# Fitting a nanobody to a bacterial DUF4402 protein

The nanobody covers a surface of strands and loops on its target, a bacterial DUF4402 domain-containing protein. This surface offers aromatic and aliphatic side chains to pack against, several acidic loop residues, and backbone groups available for hydrogen bonds.

Target sequence: MKRKWAAITAGALLATLVASHGWAQEMVIQNNRGLSFGSFVAGSGGSVAVSPSGQRSAGGDVLLIRSGEGIAAEFTVTGDTQATYTIQLPGDDFVTLTGPGSDMFINAFTSAPSGAGGQLSAGGSQSLTVGGTLNVGIAQGPGDYAGTFSVIVNYN

Starting nanobody: QVQLVESGGGLVQPGGSLRLSCAASGFTFSKYVMSWVRQAPGEGFEWVSSINSYGKTEDGDSAKGRFTTSRDDAKNTLYLQMSNLQPEDTGVYYCATELADNAFAPVLSWGQGTQVTVSS

Predicted complex (target, then binder):
Amino acid sequence: MKRKWAAITAGALLATLVASHGWAQEMVIQNNRGLSFGSFVAGSGGSVAVSPSGQRSAGGDVLLIRSGEGIAAEFTVTGDTQATYTIQLPGDDFVTLTGPGSDMFINAFTSAPSGAGGQLSAGGSQSLTVGGTLNVGIAQGPGDYAGTFSVIVNYN
Amino acid sequence: QVQLVESGGGLVQPGGSLRLSCAASGFTFSKYVMSWVRQAPGEGFEWVSSINSYGKTEDGDSAKGRFTTSRDDAKNTLYLQMSNLQPEDTGVYYCATELADNAFAPVLSWGQGTQVTVSS
């Protein structure tokens, strides 16, 4: 039985949440590129992980296809100069990619910076990268899968 | 044409309750994560909650323990049940979703909002 390629991309929902004081500049997050797990063969199932630095790895029986690279999502966060902020990522079993076969969850979202570690520059911006781990089923149907996810940033 | 129309807002006293609705059309509602977002006067937007296509919810700090998000996929309707409302919950409440024309270019859509006012 010939196995087919699965290419998966994910977009971002922009939700800018600000603890406002009236005069504070509204915090804005802009998606520059989506999260992609590239192309792979499901095998007997497993996972594909993409780190915030864009490194892709496979777990279990998934075979990565060399020409289908992983891509970390990238955002630009803007707001008050040198302000600190928190980054909230989706929890496990919340974000799905849909396509010809069964839905696949993206779990273990990671980012750089992470948690309460956001810090805008003197110019009022910071690059934020996001990775995750795609769970791949044992009989995952071949084809293209897609979905969306949200990243939420707040001033500390 | 994608449409999101919020309703159910109004004036309530502190400690009161409201149920907001969001009627959705122009897309396959059951496929997408739906979110509630609010904006107090003169403030930025605050994420309230999200619910995925399986009915699992994630709540922002302001919603925990007081607000319940649900969806009725047969009616293409998102709900927010709010209880124990306080003056700081005053604002315009929007439903929102991220839709993709293709897998690579998702677009944020949201409605015009419904006003919630909590005051004595």

Residues are numbered sequentially along each chain, without an antibody numbering scheme, and the nanobody's binding loops are CDR1, CDR2 and CDR3. Nothing here is measured: all structures and effects on binding are a model's predictions. Each mutant is made from, and compared with, the best design so far, called the template.

## V33K, K56Y and A103S

Problem: The binder's Val33 (CDR1) and Lys56 (CDR2) rest against target Phe94, and Lys56 hydrogen-bonds to the backbone of target Asp92. Ala103 (CDR3) grazes target Thr9 and Ala146. Would these mutations together be a gain or a loss for binding?

Solution: A large predicted loss, so the template stays. The mutant cannot be placed reliably on the target. Disturbed packing around Phe94 is plausible, but no single mutation can be blamed.

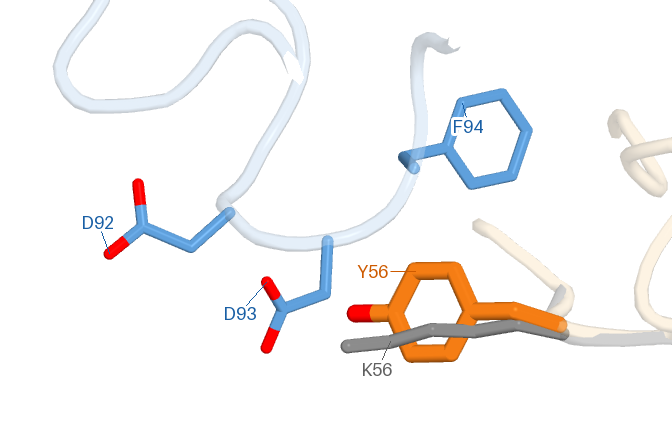
K56Y laid onto the template's pose, with the old side chain gray, the new one orange, and target Asp92, Asp93 and Phe94 blue. Here and below, any dashes link polar atoms that lie close in one sampled model; only those that persist from model to model count as bonds in the text.

## A105G

Problem: Ala105 in CDR3 has no steady contact with the target. Does removing its methyl group reduce the binder's hold?

Solution: Yes, the predicted hold is reduced, and alanine stays. Glycine makes no steady contact either, while binder Glu98 and Pro106 gain packing against target Ala15. These contacts do not explain the loss.

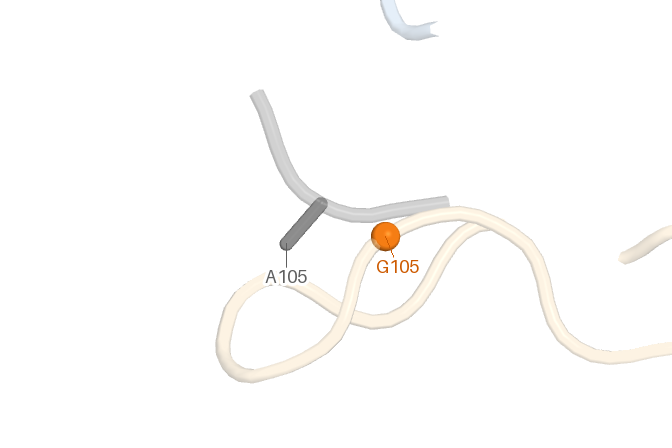
A105G, with no target residue near enough to draw.

## Y54E, T57W and F104Q

Problem: In CDR2, Tyr54 lies against target Thr96, Asp103 and Phe105 and hydrogen-bonds to Asp103, while Thr57 brushes target Phe94. Phe104 (CDR3) meets target Thr9. Imagine all three replaced: how would affinity compare?

Solution: Predicted affinity is far lower, and the template stands. No dependable binding arrangement emerges. Glutamate might be repelled by target Asp103, though its effect cannot be separated from the others.

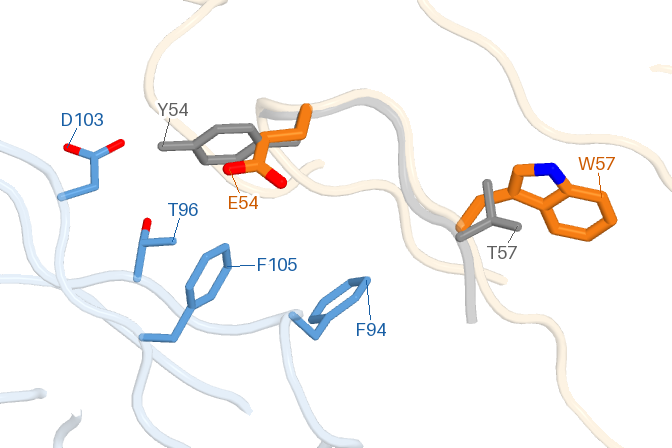
Y54E and T57W laid onto the template's pose, beside target Phe94, Thr96, Asp103 and Phe105.

## K56E, A103T and F104T

Problem: Binder Lys56 contacts target Asp92 and Phe94, while CDR3's Ala103 and Phe104 lie by target Thr9. What happens to binding when the lysine's charge is reversed and the other two become threonine?

Solution: It is predicted to fall sharply, so none is kept. The mutant's position on the target is uncertain. A negative charge beside an acidic loop may contribute, as may the lost aromatic ring.

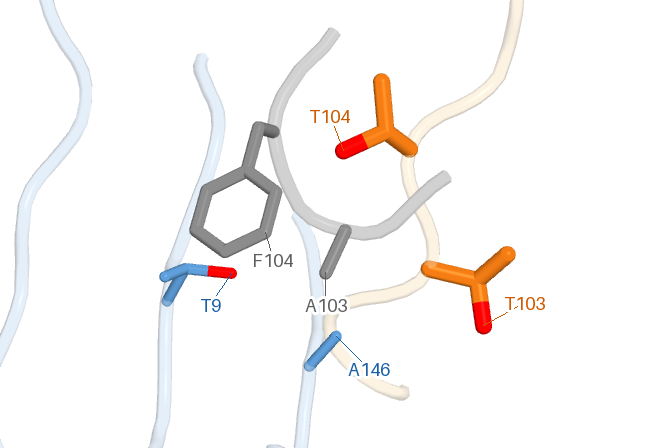
A103T and F104T laid onto the template's pose, near target Thr9 and Ala146.

## N52I

Problem: Asn52 in CDR2 packs against target Phe94 and hydrogen-bonds to its backbone. Would isoleucine be a gain or a loss?

Solution: A predicted loss, and asparagine stays. The binder adopts a different pose, with Ile52 against target Trp5. Isoleucine's side chain cannot hydrogen-bond, which suggests that asparagine's amide helps position CDR2.

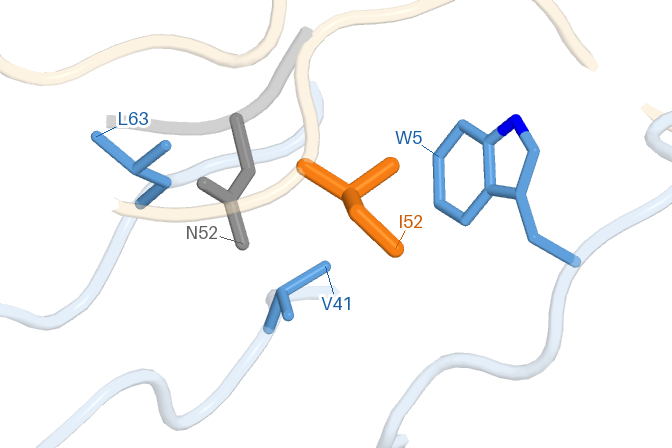
N52I with the old binder laid onto the new pose, near target Trp5, Val41 and Leu63.

## V33I

Problem: Val33 in CDR1 sits against target Phe94. Does lengthening it to isoleucine reduce the binder's hold?

Solution: No, the predicted hold becomes firmer, and V33I enters the template. Ile33 still meets Phe94. Elsewhere, binder Glu98 gains a backbone hydrogen bond to target Thr148, and binder Tyr54 loses its packing with target Thr96. The extra carbon probably fills the space beside the Phe94 ring more snugly.

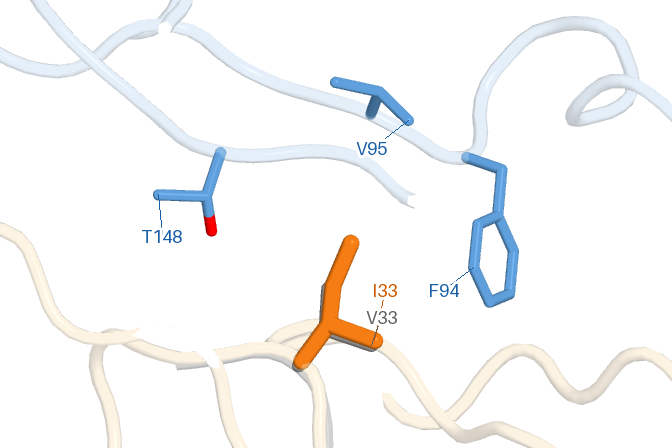
V33I with target Phe94, Val95 and Thr148.

## E98V

Problem: Glu98 in CDR3 hydrogen-bonds to the backbone of target Ala15 and Thr16, lies against target Ala15 and Thr148, and bonds to Thr148 through its own backbone. Imagine a version differing only by E98V. How would its affinity compare?

Solution: Predicted affinity is higher, and E98V is carried forward. Val98 keeps the packing and backbone bond with Thr148 but gives up the other contacts. Burying a carboxylate means stripping away its water, so a compact nonpolar residue may suit this spot despite the lost hydrogen bonds.

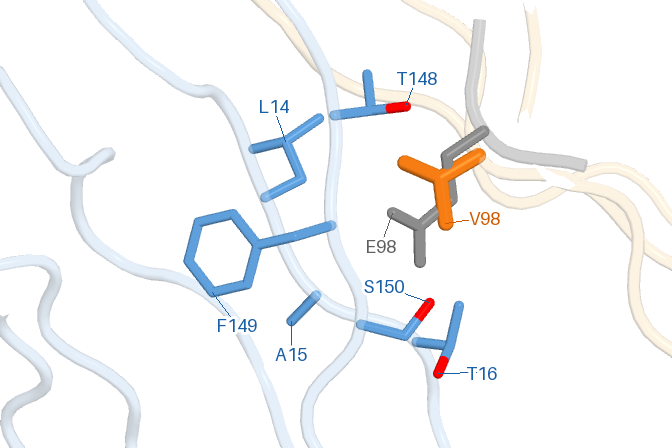
E98V with target Leu14, Ala15, Thr16 and Thr148.

## S50M

Problem: Ser50 in CDR2 touches target Phe94. What happens to binding with the longer, nonpolar methionine there?

Solution: It is expected to stay about the same, so serine remains. Met50 reaches target Ser150 and Ile152 as well as Phe94. The cost of ordering a flexible side chain may cancel the added packing.

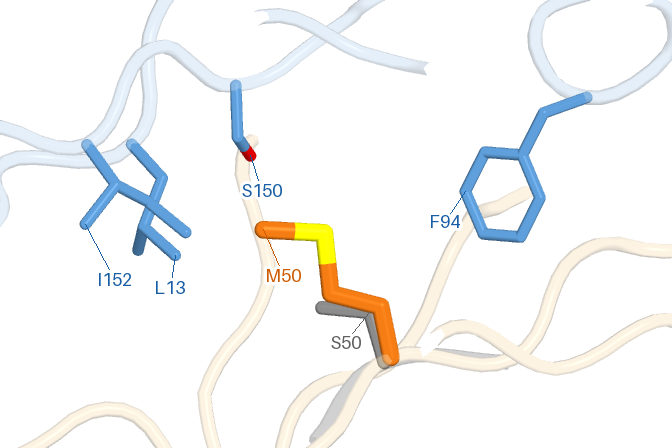
S50M with target Leu13, Phe94, Ser150 and Ile152.

## Y54N, K56Y and P106L

Problem: Binder Tyr54 engages target Asp103 and Phe105, binder Lys56 engages target Asp92 and Phe94, and Pro106 (CDR3) leans on target Leu14. Would replacing all three be a gain or a loss?

Solution: A large predicted loss, leaving the template unchanged. The modelled complex is too uncertain to assign contacts. Both mutants containing K56Y fare badly, which casts suspicion on it, but neither isolates it.

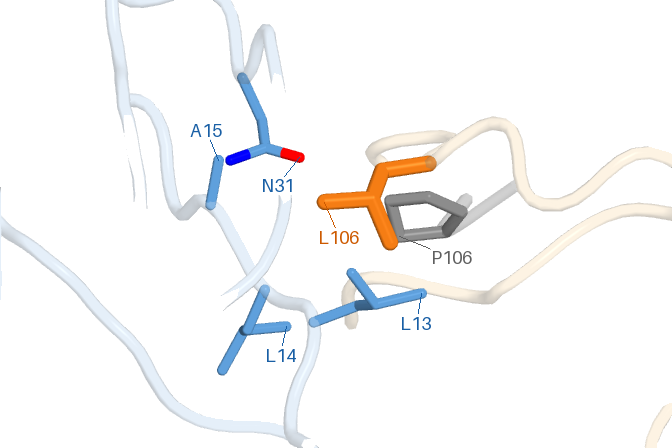
P106L with target Leu13, Leu14, Ala15 and Asn31.

## K56R

Problem: Binder Lys56 bonds to the backbone of target Asp92 and lies along target Phe94. Does arginine, also positively charged, reduce the hold?

Solution: No, the predicted hold is essentially unaffected, and lysine stays. The pose shifts, and Arg56 rests against target Asp93 and Phe94 without the Asp92 bond. A long, positive side chain may matter more than that particular bond.

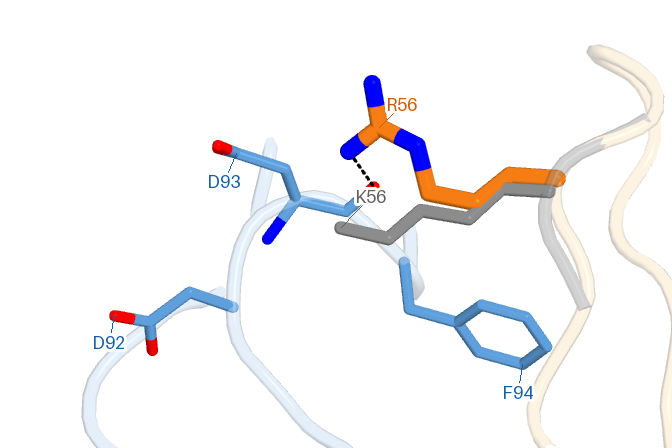
K56R with target Asp92, Asp93 and Phe94.

## Y32F, I51P and K56T

Problem: Tyr32 (CDR1) skims target Thr148, Ile51 (CDR2) skims target Phe94, and binder Lys56 contacts target Asp92 and Phe94. Imagine the template with all three mutations. How would affinity compare?

Solution: Predicted affinity is much lower, and the mutant is set aside. It finds no convincing placement. Proline could distort the backbone leading into CDR2, and threonine lacks lysine's reach and charge, but the cause is unresolved.

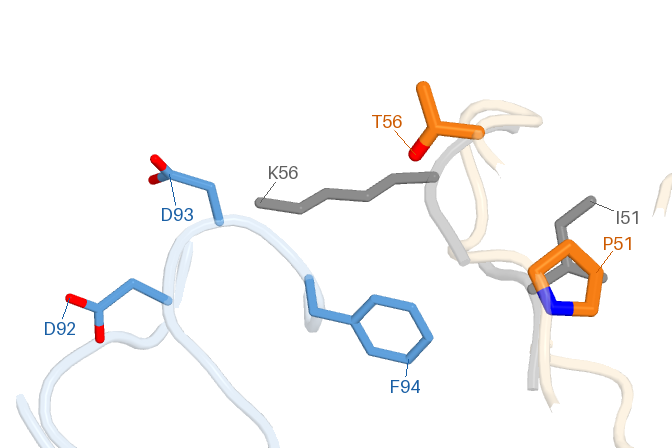
K56T and I51P laid onto the template's pose, beside target Asp92, Asp93 and Phe94.

## A100E, D101T and P106G

Problem: In CDR3, Ala100 lightly touches target Leu13 and Thr148, Asp101 has no steady partner, and Pro106 rests on target Leu14. What happens to binding when all three change?

Solution: It is predicted to go up, and all three join the template. Glu100 packs against target Thr148, Thr101 has no steady contact, and the Gly106 backbone hydrogen-bonds to target Asn31. Binder Phe104 gains a backbone-to-backbone bond with target Gly34, and binder Ala105 meets Asn31. Removing the rigid proline may let the loop settle along this stretch, although the credit belongs to the set.

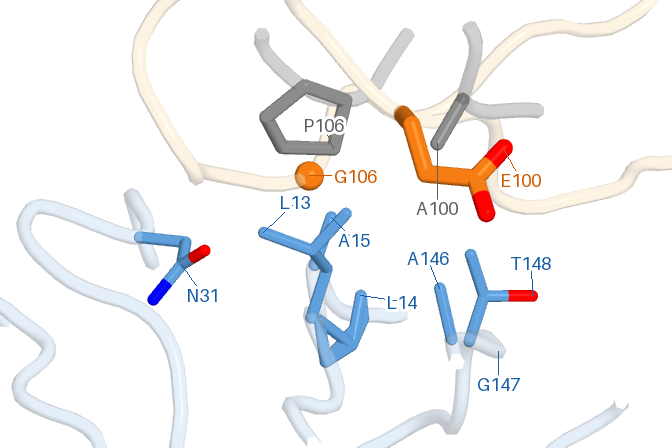
P106G and A100E with target Leu13, Leu14, Asn31 and Thr148.

## L108I

Problem: Leu108 in CDR3 only brushes target Ala15, Thr16 and Leu17. Would its isomer isoleucine be a gain or a loss?

Solution: Neither, by prediction, so leucine remains. Ile108 lies against target Leu13 and Leu14, apparently exchanging one nonpolar fit for a similar one.

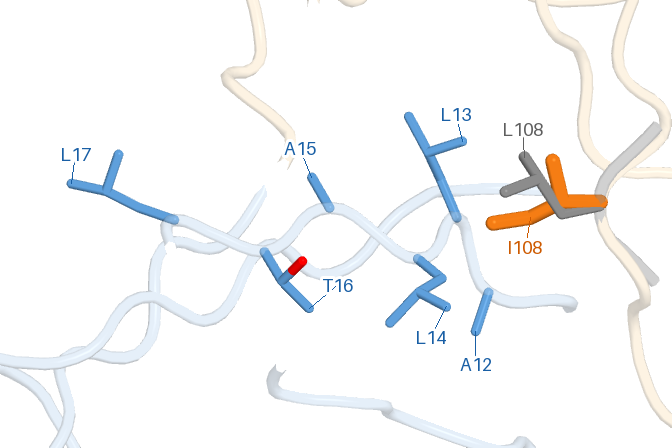
L108I with target Ala12 through Leu17.

## Y54R

Problem: Binder Tyr54 packs against target Thr96 and Phe105 and hydrogen-bonds to target Asp103. Does arginine reduce the hold?

Solution: No, the computed hold is about the same, and tyrosine stays. In a shifted pose, Arg54 forms a salt bridge with Asp103 and still meets Phe105. The charge pairing may just offset the lost Thr96 packing.

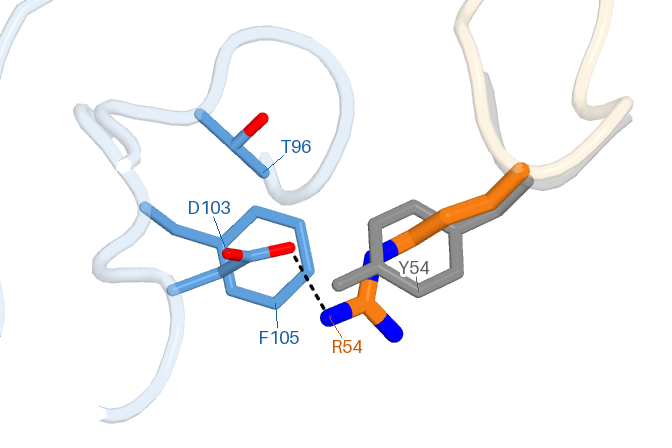
Y54R with target Thr96, Asp103 and Phe105.

## Y32N

Problem: Tyr32 in CDR1 makes only glancing contact with target Thr148. Imagine the smaller asparagine in its place. How would affinity compare?

Solution: Predicted affinity is roughly unchanged, and the template stands. Asn32 has no steady contact, and target Thr148 loses its bond to the binder's Val98 backbone and its packing with binder Glu100. The contacts do not explain why these losses cost so little.

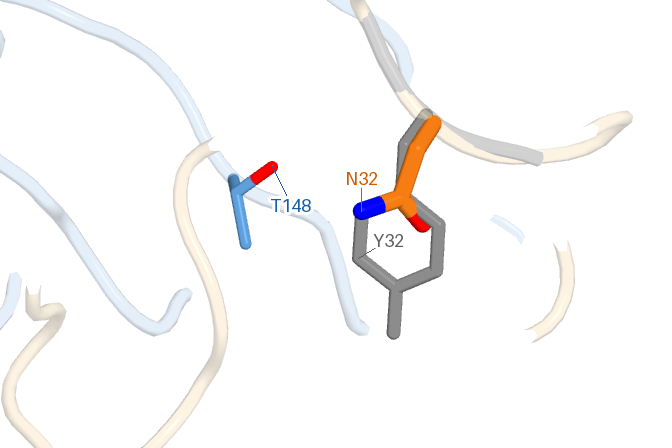
Y32N with target Thr148.

## The resulting design

The best design carries V33I, E98V, A100E, D101T and P106G. It is predicted to bind far better than the starting nanobody, and its interface is modelled with confidence.

Final sequence: QVQLVESGGGLVQPGGSLRLSCAASGFTFSKYIMSWVRQAPGEGFEWVSSINSYGKTEDGDSAKGRFTTSRDDAKNTLYLQMSNLQPEDTGVYYCATVLETNAFAGVLSWGQGTQVTVSS

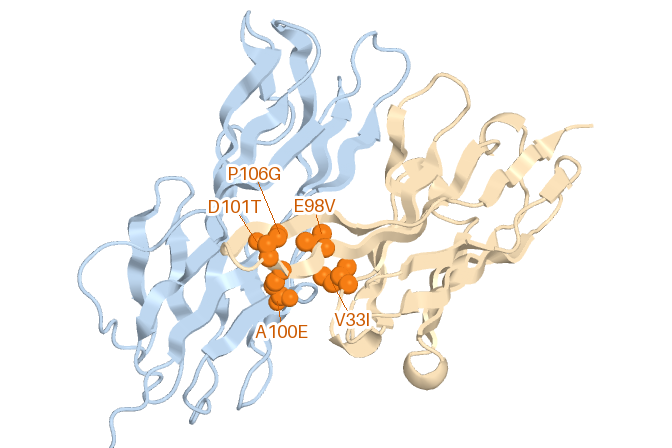
The final complex, with the target pale blue, the binder pale orange, and side chains that differ from the start as orange spheres.

## What this target wants from a binder

The predictions favor a binder that surrounds target Phe94. Binder Ile33, Ser50, Asn52, Lys56 and Glu58 all pack there, and the last three also hydrogen-bond to that loop's backbone. Isoleucine is preferred to valine at binder position 33, and a polar amide to isoleucine at 52. Either lysine or arginine serves at 56, and either tyrosine or arginine at 54, facing target Asp103 and Phe105.

In CDR3, the predictions favor a compact nonpolar residue at 98, against target Leu14, Ala15 and Thr148. They also favor Glu100, Thr101 and Gly106 together, with the binder's backbone bonding to target Asn31 and Gly34. In the unmutated framework, Gly44 and Phe45 pair with the target backbone around Ser20, and Trp47 covers target Ile152.

The predictions argue against N52I and A105G. Combinations that remove the positive charge at binder position 56, or put a shorter polar residue at 54, fare far worse, though individual blame is uncertain. Extra contact alone, as with S50M, brings no predicted gain.